# Designing a minibinder against a mitochondrial intermembrane space cysteine motif-containing protein

Target, from the CUG-Ser1 clade: MGMVDLFYNNNNTSETEPTAPSTLLKPESCESSSRIRAFLRLSRIATDDTIRQHLNEIPRSKCDEYFNRKIVPQWRARSEVITFCSNYAKEIRSKVELRKAEAHNDHDLRIDPYALKNELSQLEEQTSKCTTIENWIHNESGVEAIIRAQTADVLNDKCYYKDWLAAFKKSV

Starting binder: SRRAARRSVADMTPAEIEEILDFIEEVLGDNDSPSDEAQSSFRSMALFVLSRLLEQPGPSLSEEIRRRIRRLLDRLRRS

All structures and effects on binding described here are computed, not measured.

## Trial 1: p.Met45Val

What does p.Met45Val do in the binder's third helix? Predicted binding is essentially unchanged, and the starting design remains the parent sequence. Methionine reaches the target's Phe39, Leu42, Ser43 and Ala46, while the shorter valine keeps only Leu42 and Ala46. New contacts elsewhere, such as binder Ile20 with target Leu42, may offset the loss.

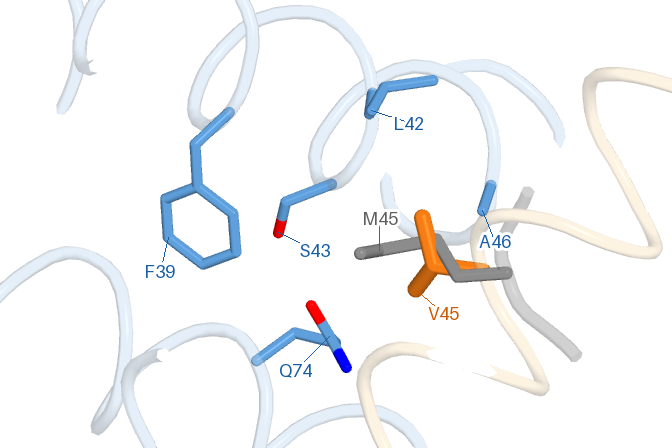
Binder p.Met45Val near target Phe39, Leu42, Ser43 and Ala46, with the old side chain gray, the new one orange and target residues blue. In every panel, a dashed line is a polar contact in that particular model; the text goes by what most predictions agree on, which may be fewer bonds.

## Trial 2: p.Ile20Thr + p.Glu26Asp

How does the second helix respond to p.Ile20Thr + p.Glu26Asp? The pair is neutral in silico and is not kept. Binder Ile20 rests against target Ala38 and Arg41, and threonine trades that packing for a hydrogen bond to Arg41. Binder Asp26, though shorter than glutamate, preserves the salt bridge to target Arg35.

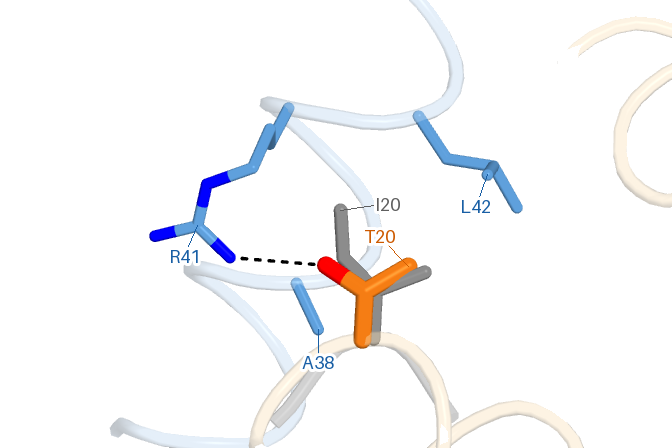
Binder p.Ile20Thr beside target Ala38, Arg41 and Leu42.

## Trial 3: p.Ser8Ala + p.Glu19Val

What follows from p.Ser8Ala + p.Glu19Val, in the first and second helices? No clear change is predicted, so the parent sequence stays. Binder Ser8 has no lasting contact, and alanine only grazes target Arg41. Valine gives up binder Glu19's salt bridge to target Arg37 and merely brushes Ser34, Arg35 and Ala38, which suggests that this bridge is dispensable.

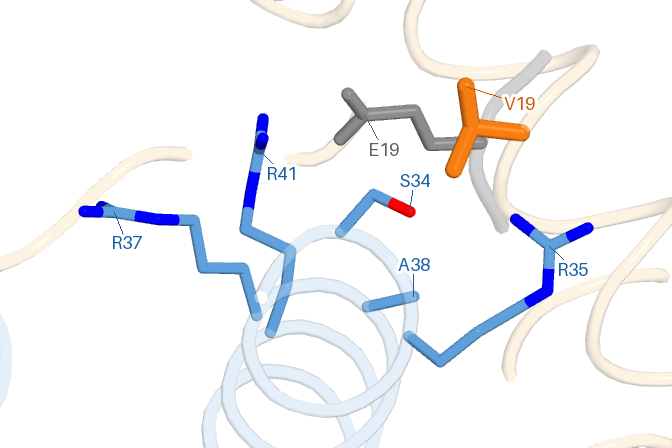
Binder p.Glu19Val with target Ser34, Arg35, Arg37, Ala38 and Arg41.

## Trial 4: p.Met12His + p.Phe23Asp

How does p.Met12His + p.Phe23Asp fare, in a loop and the second helix? It is predicted to destabilize the complex greatly and is dropped. Binder Met12 lies against target Arg41 and Ile45, whereas histidine finds no steady partner. Binder Phe23 spans target Pro21, Leu24, Arg35, Ala38, Phe39 and Leu42. Aspartate keeps only Ala38 and forms a salt bridge to Arg41 as the binder shifts. A small charged group is probably a poor substitute on this largely hydrophobic patch, although either mutation could contribute.

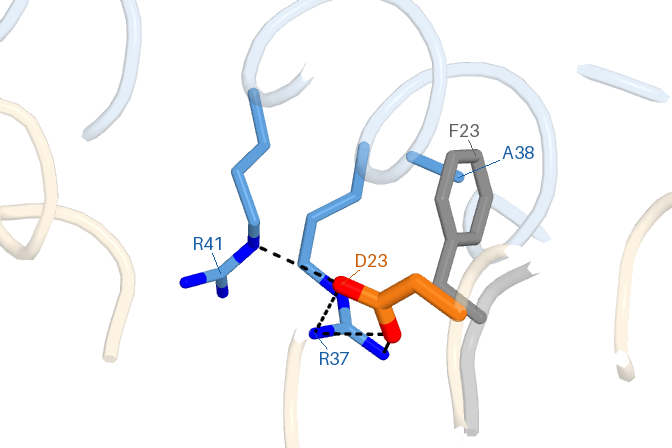
Binder p.Phe23Asp near target Arg37, Ala38 and Arg41, with the old binder superimposed on the new pose.

## Trial 5: p.Arg2Met + p.Ile24Leu

What is the effect of p.Arg2Met + p.Ile24Leu, in the first and second helices? Predicted binding holds level, and neither mutation is retained. Binder Arg2 leans on target Ile146, which methionine hardly reaches. At binder position 24, leucine meets target Leu42 as isoleucine does, so either hydrophobic isomer seems to serve.

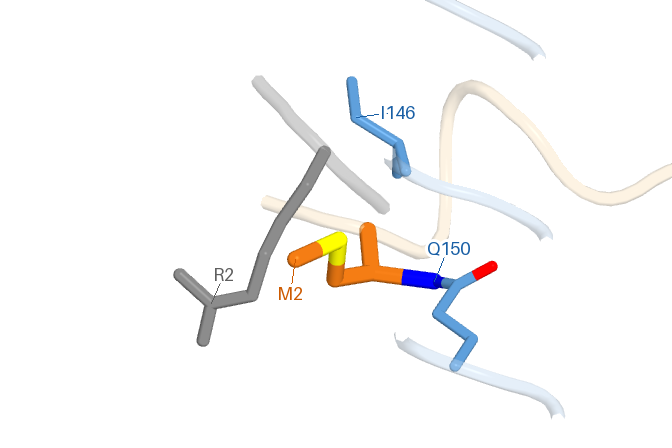
Binder p.Arg2Met near target Ile146 and Gln150.

## Trial 6: p.Met12Phe + p.Ile20Val

What happens with p.Met12Phe + p.Ile20Val, in a loop and the second helix? The pair underperforms in silico and is set aside. Both positions keep their target partners: Arg41 and Ile45 for Phe12, Ala38 and Arg41 for Val20. These contacts do not explain the decline. Binder Arg6 does lose its hold on target Asp48 and Asp49, but that cannot be assigned to either mutation.

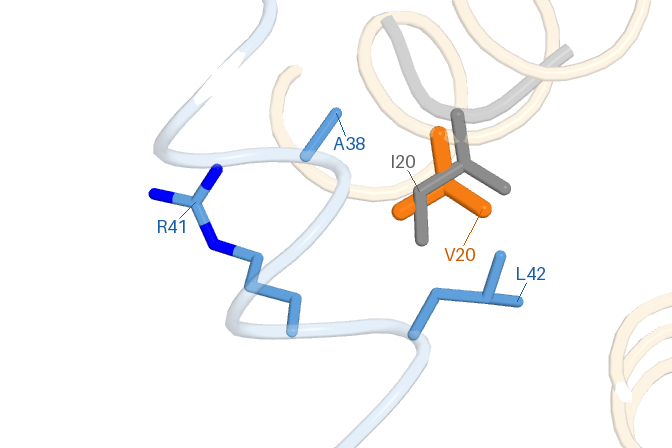
Binder p.Ile20Val beside target Ala38, Arg41 and Leu42.

## Trial 7: p.Ser41Thr

What comes of p.Ser41Thr in the third helix? It is predicted to stabilize the complex, and this variant becomes the parent sequence. Serine only skims target Thr19 and Gln74. Threonine nestles against Thr19, Pro73 and Gln74, with a backbone hydrogen bond to Gln74. The pose shifts, and binder Ser35 engages target Glu17 and Pro18. The added methyl group plausibly fills space between the target's loop around Thr19 and its helix around Gln74.

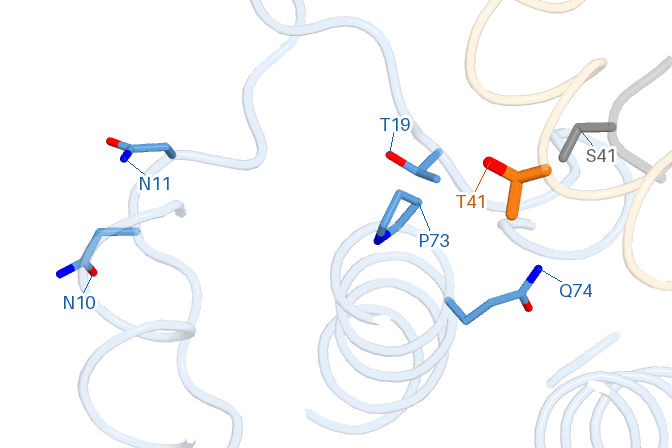
Binder p.Ser41Thr with target Asn10, Asn11, Thr19, Pro73 and Gln74.

## Trial 8: p.Glu16Gln + p.Asp30Ala

How does p.Glu16Gln + p.Asp30Ala fare, in the second helix and the following loop? The result is a predicted gain, and both mutations join Thr41 in the parent sequence. Binder Glu16's salt bridge to target Arg41 gives way to packing by glutamine, while Ala30 keeps only a trace of aspartate's contact with target Thr23. Binder Met12 and Ile20 gain contacts with target Ile45 and Arg41, respectively. Removing negative charge may let these surfaces settle together, but neither mutation is tested alone.

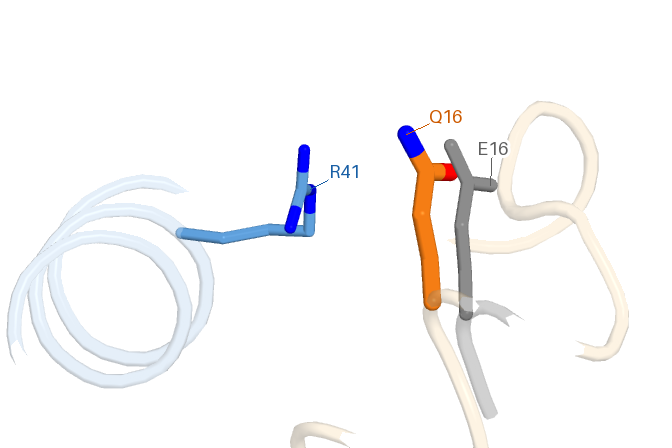
Binder p.Glu16Gln beside target Arg41.

## Trial 9: p.Thr41Ser

What does p.Thr41Ser do in this new background? Predicted binding is weaker, so threonine stays. Serine forms a hydrogen bond to target Gln74 but loses threonine's snug fit against Thr19, Pro73 and Gln74. Binder Ser35 also lets go of target Glu17. Together with trial 7, this points to the methyl group as the useful feature, since both side chains offer a hydroxyl.

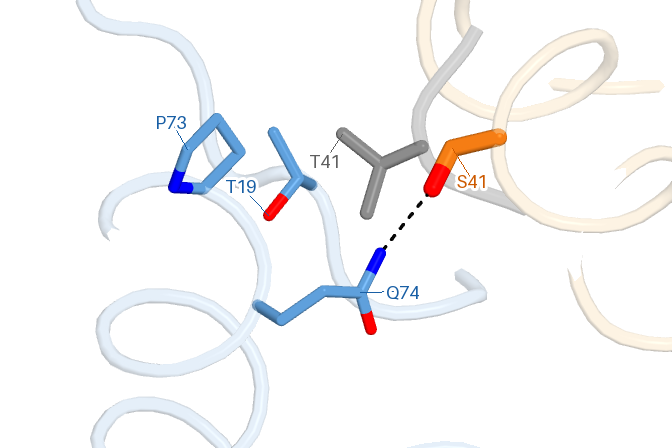
Binder p.Thr41Ser with target Thr19, Pro73 and Gln74.

## Trial 10: p.Arg2Ser

What is the effect of p.Arg2Ser in the first helix? It is expected neither to help nor to hurt, and is not adopted. In the current pose, neither arginine nor serine makes steady contact with the target, so the long, charged side chain appears unnecessary.

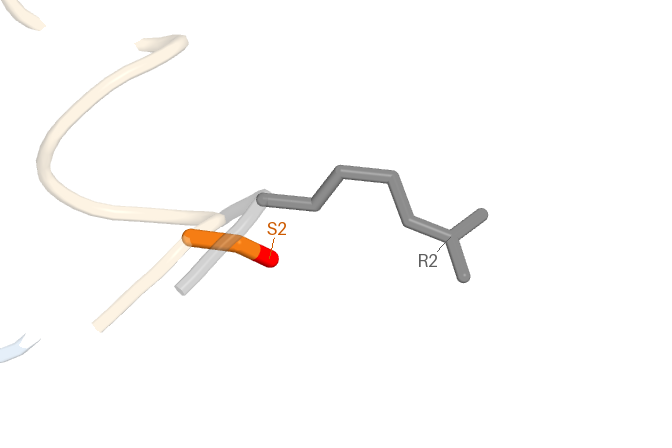
Binder p.Arg2Ser, with no target residue near enough to draw.

## Trial 11: p.Asn31Gln

How does the loop before the third helix respond to p.Asn31Gln? The variant matches the parent sequence in silico and does not replace it. Neither amide holds a target residue, so the extra length apparently offers little. Binder Glu37 picks up a contact with target Pro73, without evident benefit.

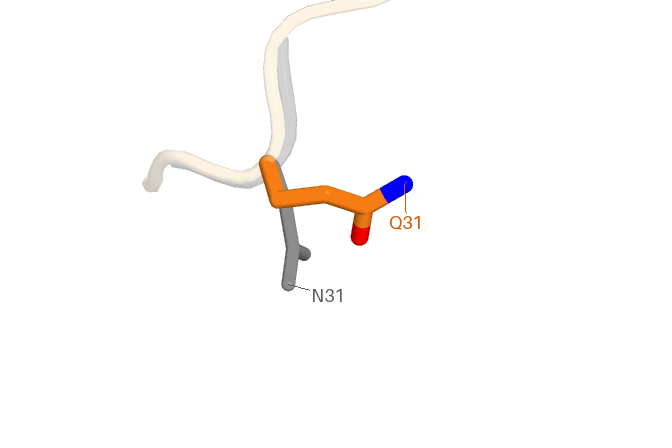
Binder p.Asn31Gln, with no target residue within drawing range.

## Trial 12: p.Ala38Ser + p.Phe48Glu

What follows from p.Ala38Ser + p.Phe48Glu in the third helix? The pair brings a predicted loss and is discarded. Binder Ser38 keeps alanine's contact with target Thr19 and adds a hydrogen bond to the backbone of target Ala20. Binder Phe48 covers target Ala46, Thr50 and His54, whereas glutamate packs only against Ala46 and hydrogen-bonds to His54. The new bonds may not repay the lost aromatic surface, though the two mutations are not separated.

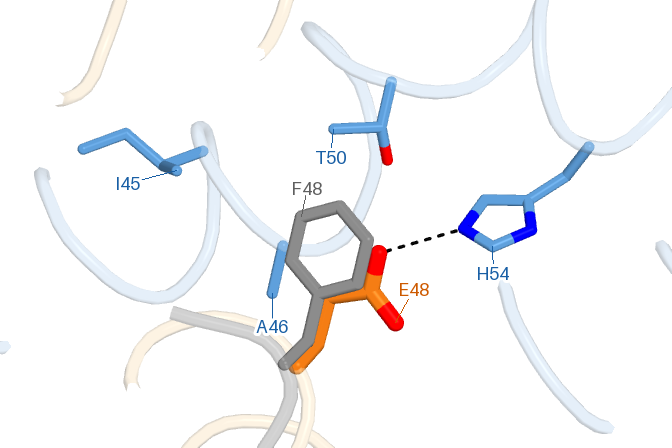
Binder p.Phe48Glu near target Ile45, Ala46, Thr50 and His54.

## Trial 13: p.Ser8Arg

What happens with p.Ser8Arg in the first helix? Predicted binding is about the same, and the parent sequence stands. Serine has no regular partner, and the much longer arginine makes only glancing contact with target Ile45 and Asp49, probably too little to matter.

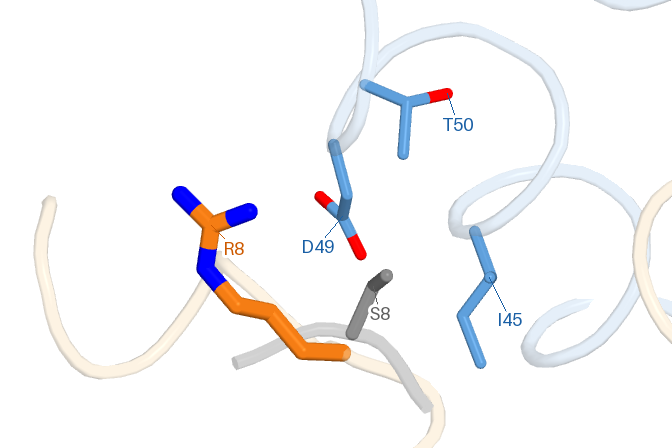
Binder p.Ser8Arg near target Ile45, Asp49 and Thr50.

## Trial 14: p.Arg2Ser + p.Ser8Arg

How do the mutations behave together as p.Arg2Ser + p.Ser8Arg? The combination is neutral in silico and is not carried forward. Neither original residue engages the target steadily. Binder Ser2 now brushes target Gln150 and binder Arg8 rests against target Asp49, but the outcome matches that of each mutation alone.

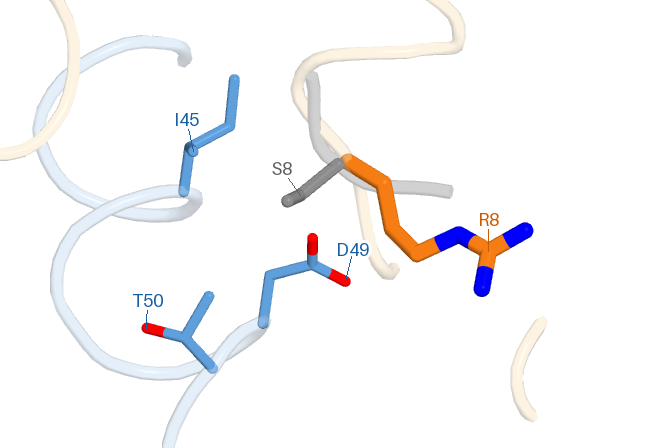
Binder p.Ser8Arg from the double mutant, with target Ile45, Asp49 and Thr50.

## Trial 15: p.Phe23Arg

What does p.Phe23Arg do in the second helix? It is expected to hurt severely and is not kept. Phenylalanine sits among target Leu24, Arg35, Ala38, Phe39 and Leu42. With arginine, no reliable pose emerges, so its contacts cannot be described. This mutation isolates position 23 and, consistent with the aspartate in trial 4, suggests that the patch needs a hydrophobic group and tolerates charge poorly.

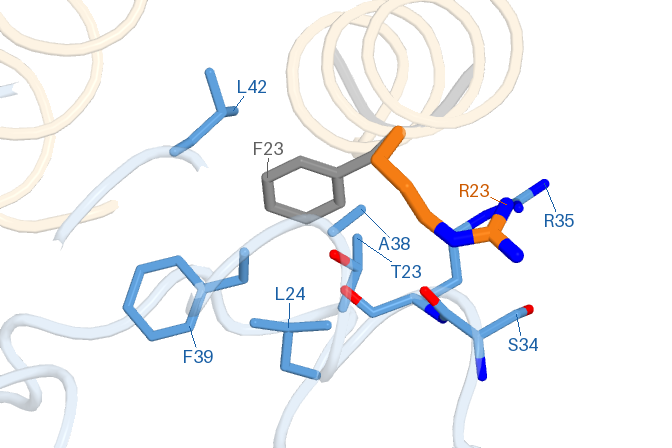
Binder p.Phe23Arg superimposed on the parent sequence's pose, among target Thr23, Leu24, Ser34, Arg35, Ala38, Phe39 and Leu42.

## Trial 16: p.Ala5Val + p.Ser8Arg

What comes of p.Ala5Val + p.Ser8Arg in the first helix? No appreciable change is predicted, and the parent sequence is retained. Binder Ala5 just reaches target Thr50, while valine fits against Thr50 and Gln53. Binder Arg8 forms a salt bridge to target Asp49 that serine lacks. Extra contacts here seem to add little.

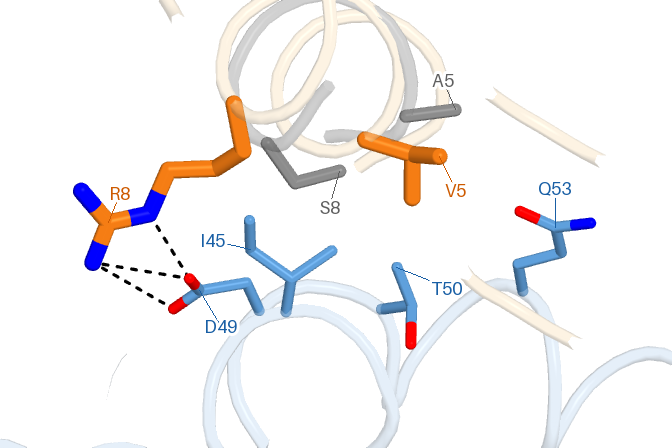
Binder p.Ala5Val + p.Ser8Arg with target Ile45, Asp49, Thr50 and Gln53.

## The final design

The best design comes from trial 8 and carries p.Glu16Gln + p.Asp30Ala + p.Ser41Thr. Its predicted binding is much stronger than the starting design's, and its interface is modelled with confidence.

Final binder: SRRAARRSVADMTPAQIEEILDFIEEVLGANDSPSDEAQSTFRSMALFVLSRLLEQPGPSLSEEIRRRIRRLLDRLRRS

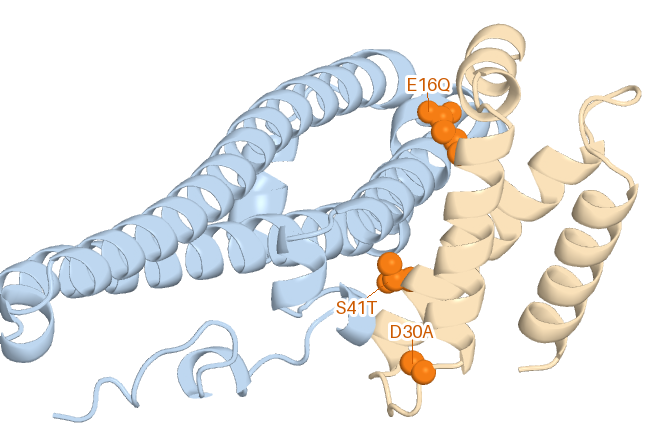
The whole final complex, with the target pale blue, the binder pale orange and side chains that differ from the start as orange spheres.

## What this target wants from a binder

The predictions favor hydrophobic coverage of the target helix running through Ala38, Phe39, Leu42, Ile45 and Ala46. Binder Phe23 is the clearest anchor, supported by Met12, Ile20, Ile24, Met45, Phe48 and Val49. Some variation passes, including valine at 45 and, in paired mutations, leucine at 24 and threonine at 20.

At binder position 41, they favor threonine over serine, fitted against target Thr19, Pro73 and Gln74. Neutral Gln16 and Ala30 are favored as a pair. The modelled interface also includes salt bridges from binder Glu26 to target Arg35 and from binder Glu37 to target Arg76, although their worth is not tested directly.

Above all, the predictions argue against charge at binder position 23. They also disfavor Ser38 with Glu48, and Phe12 with Val20. The mutations tried at binder positions 2, 5, 8 and 31 bring no predicted gain, even when they add a salt bridge.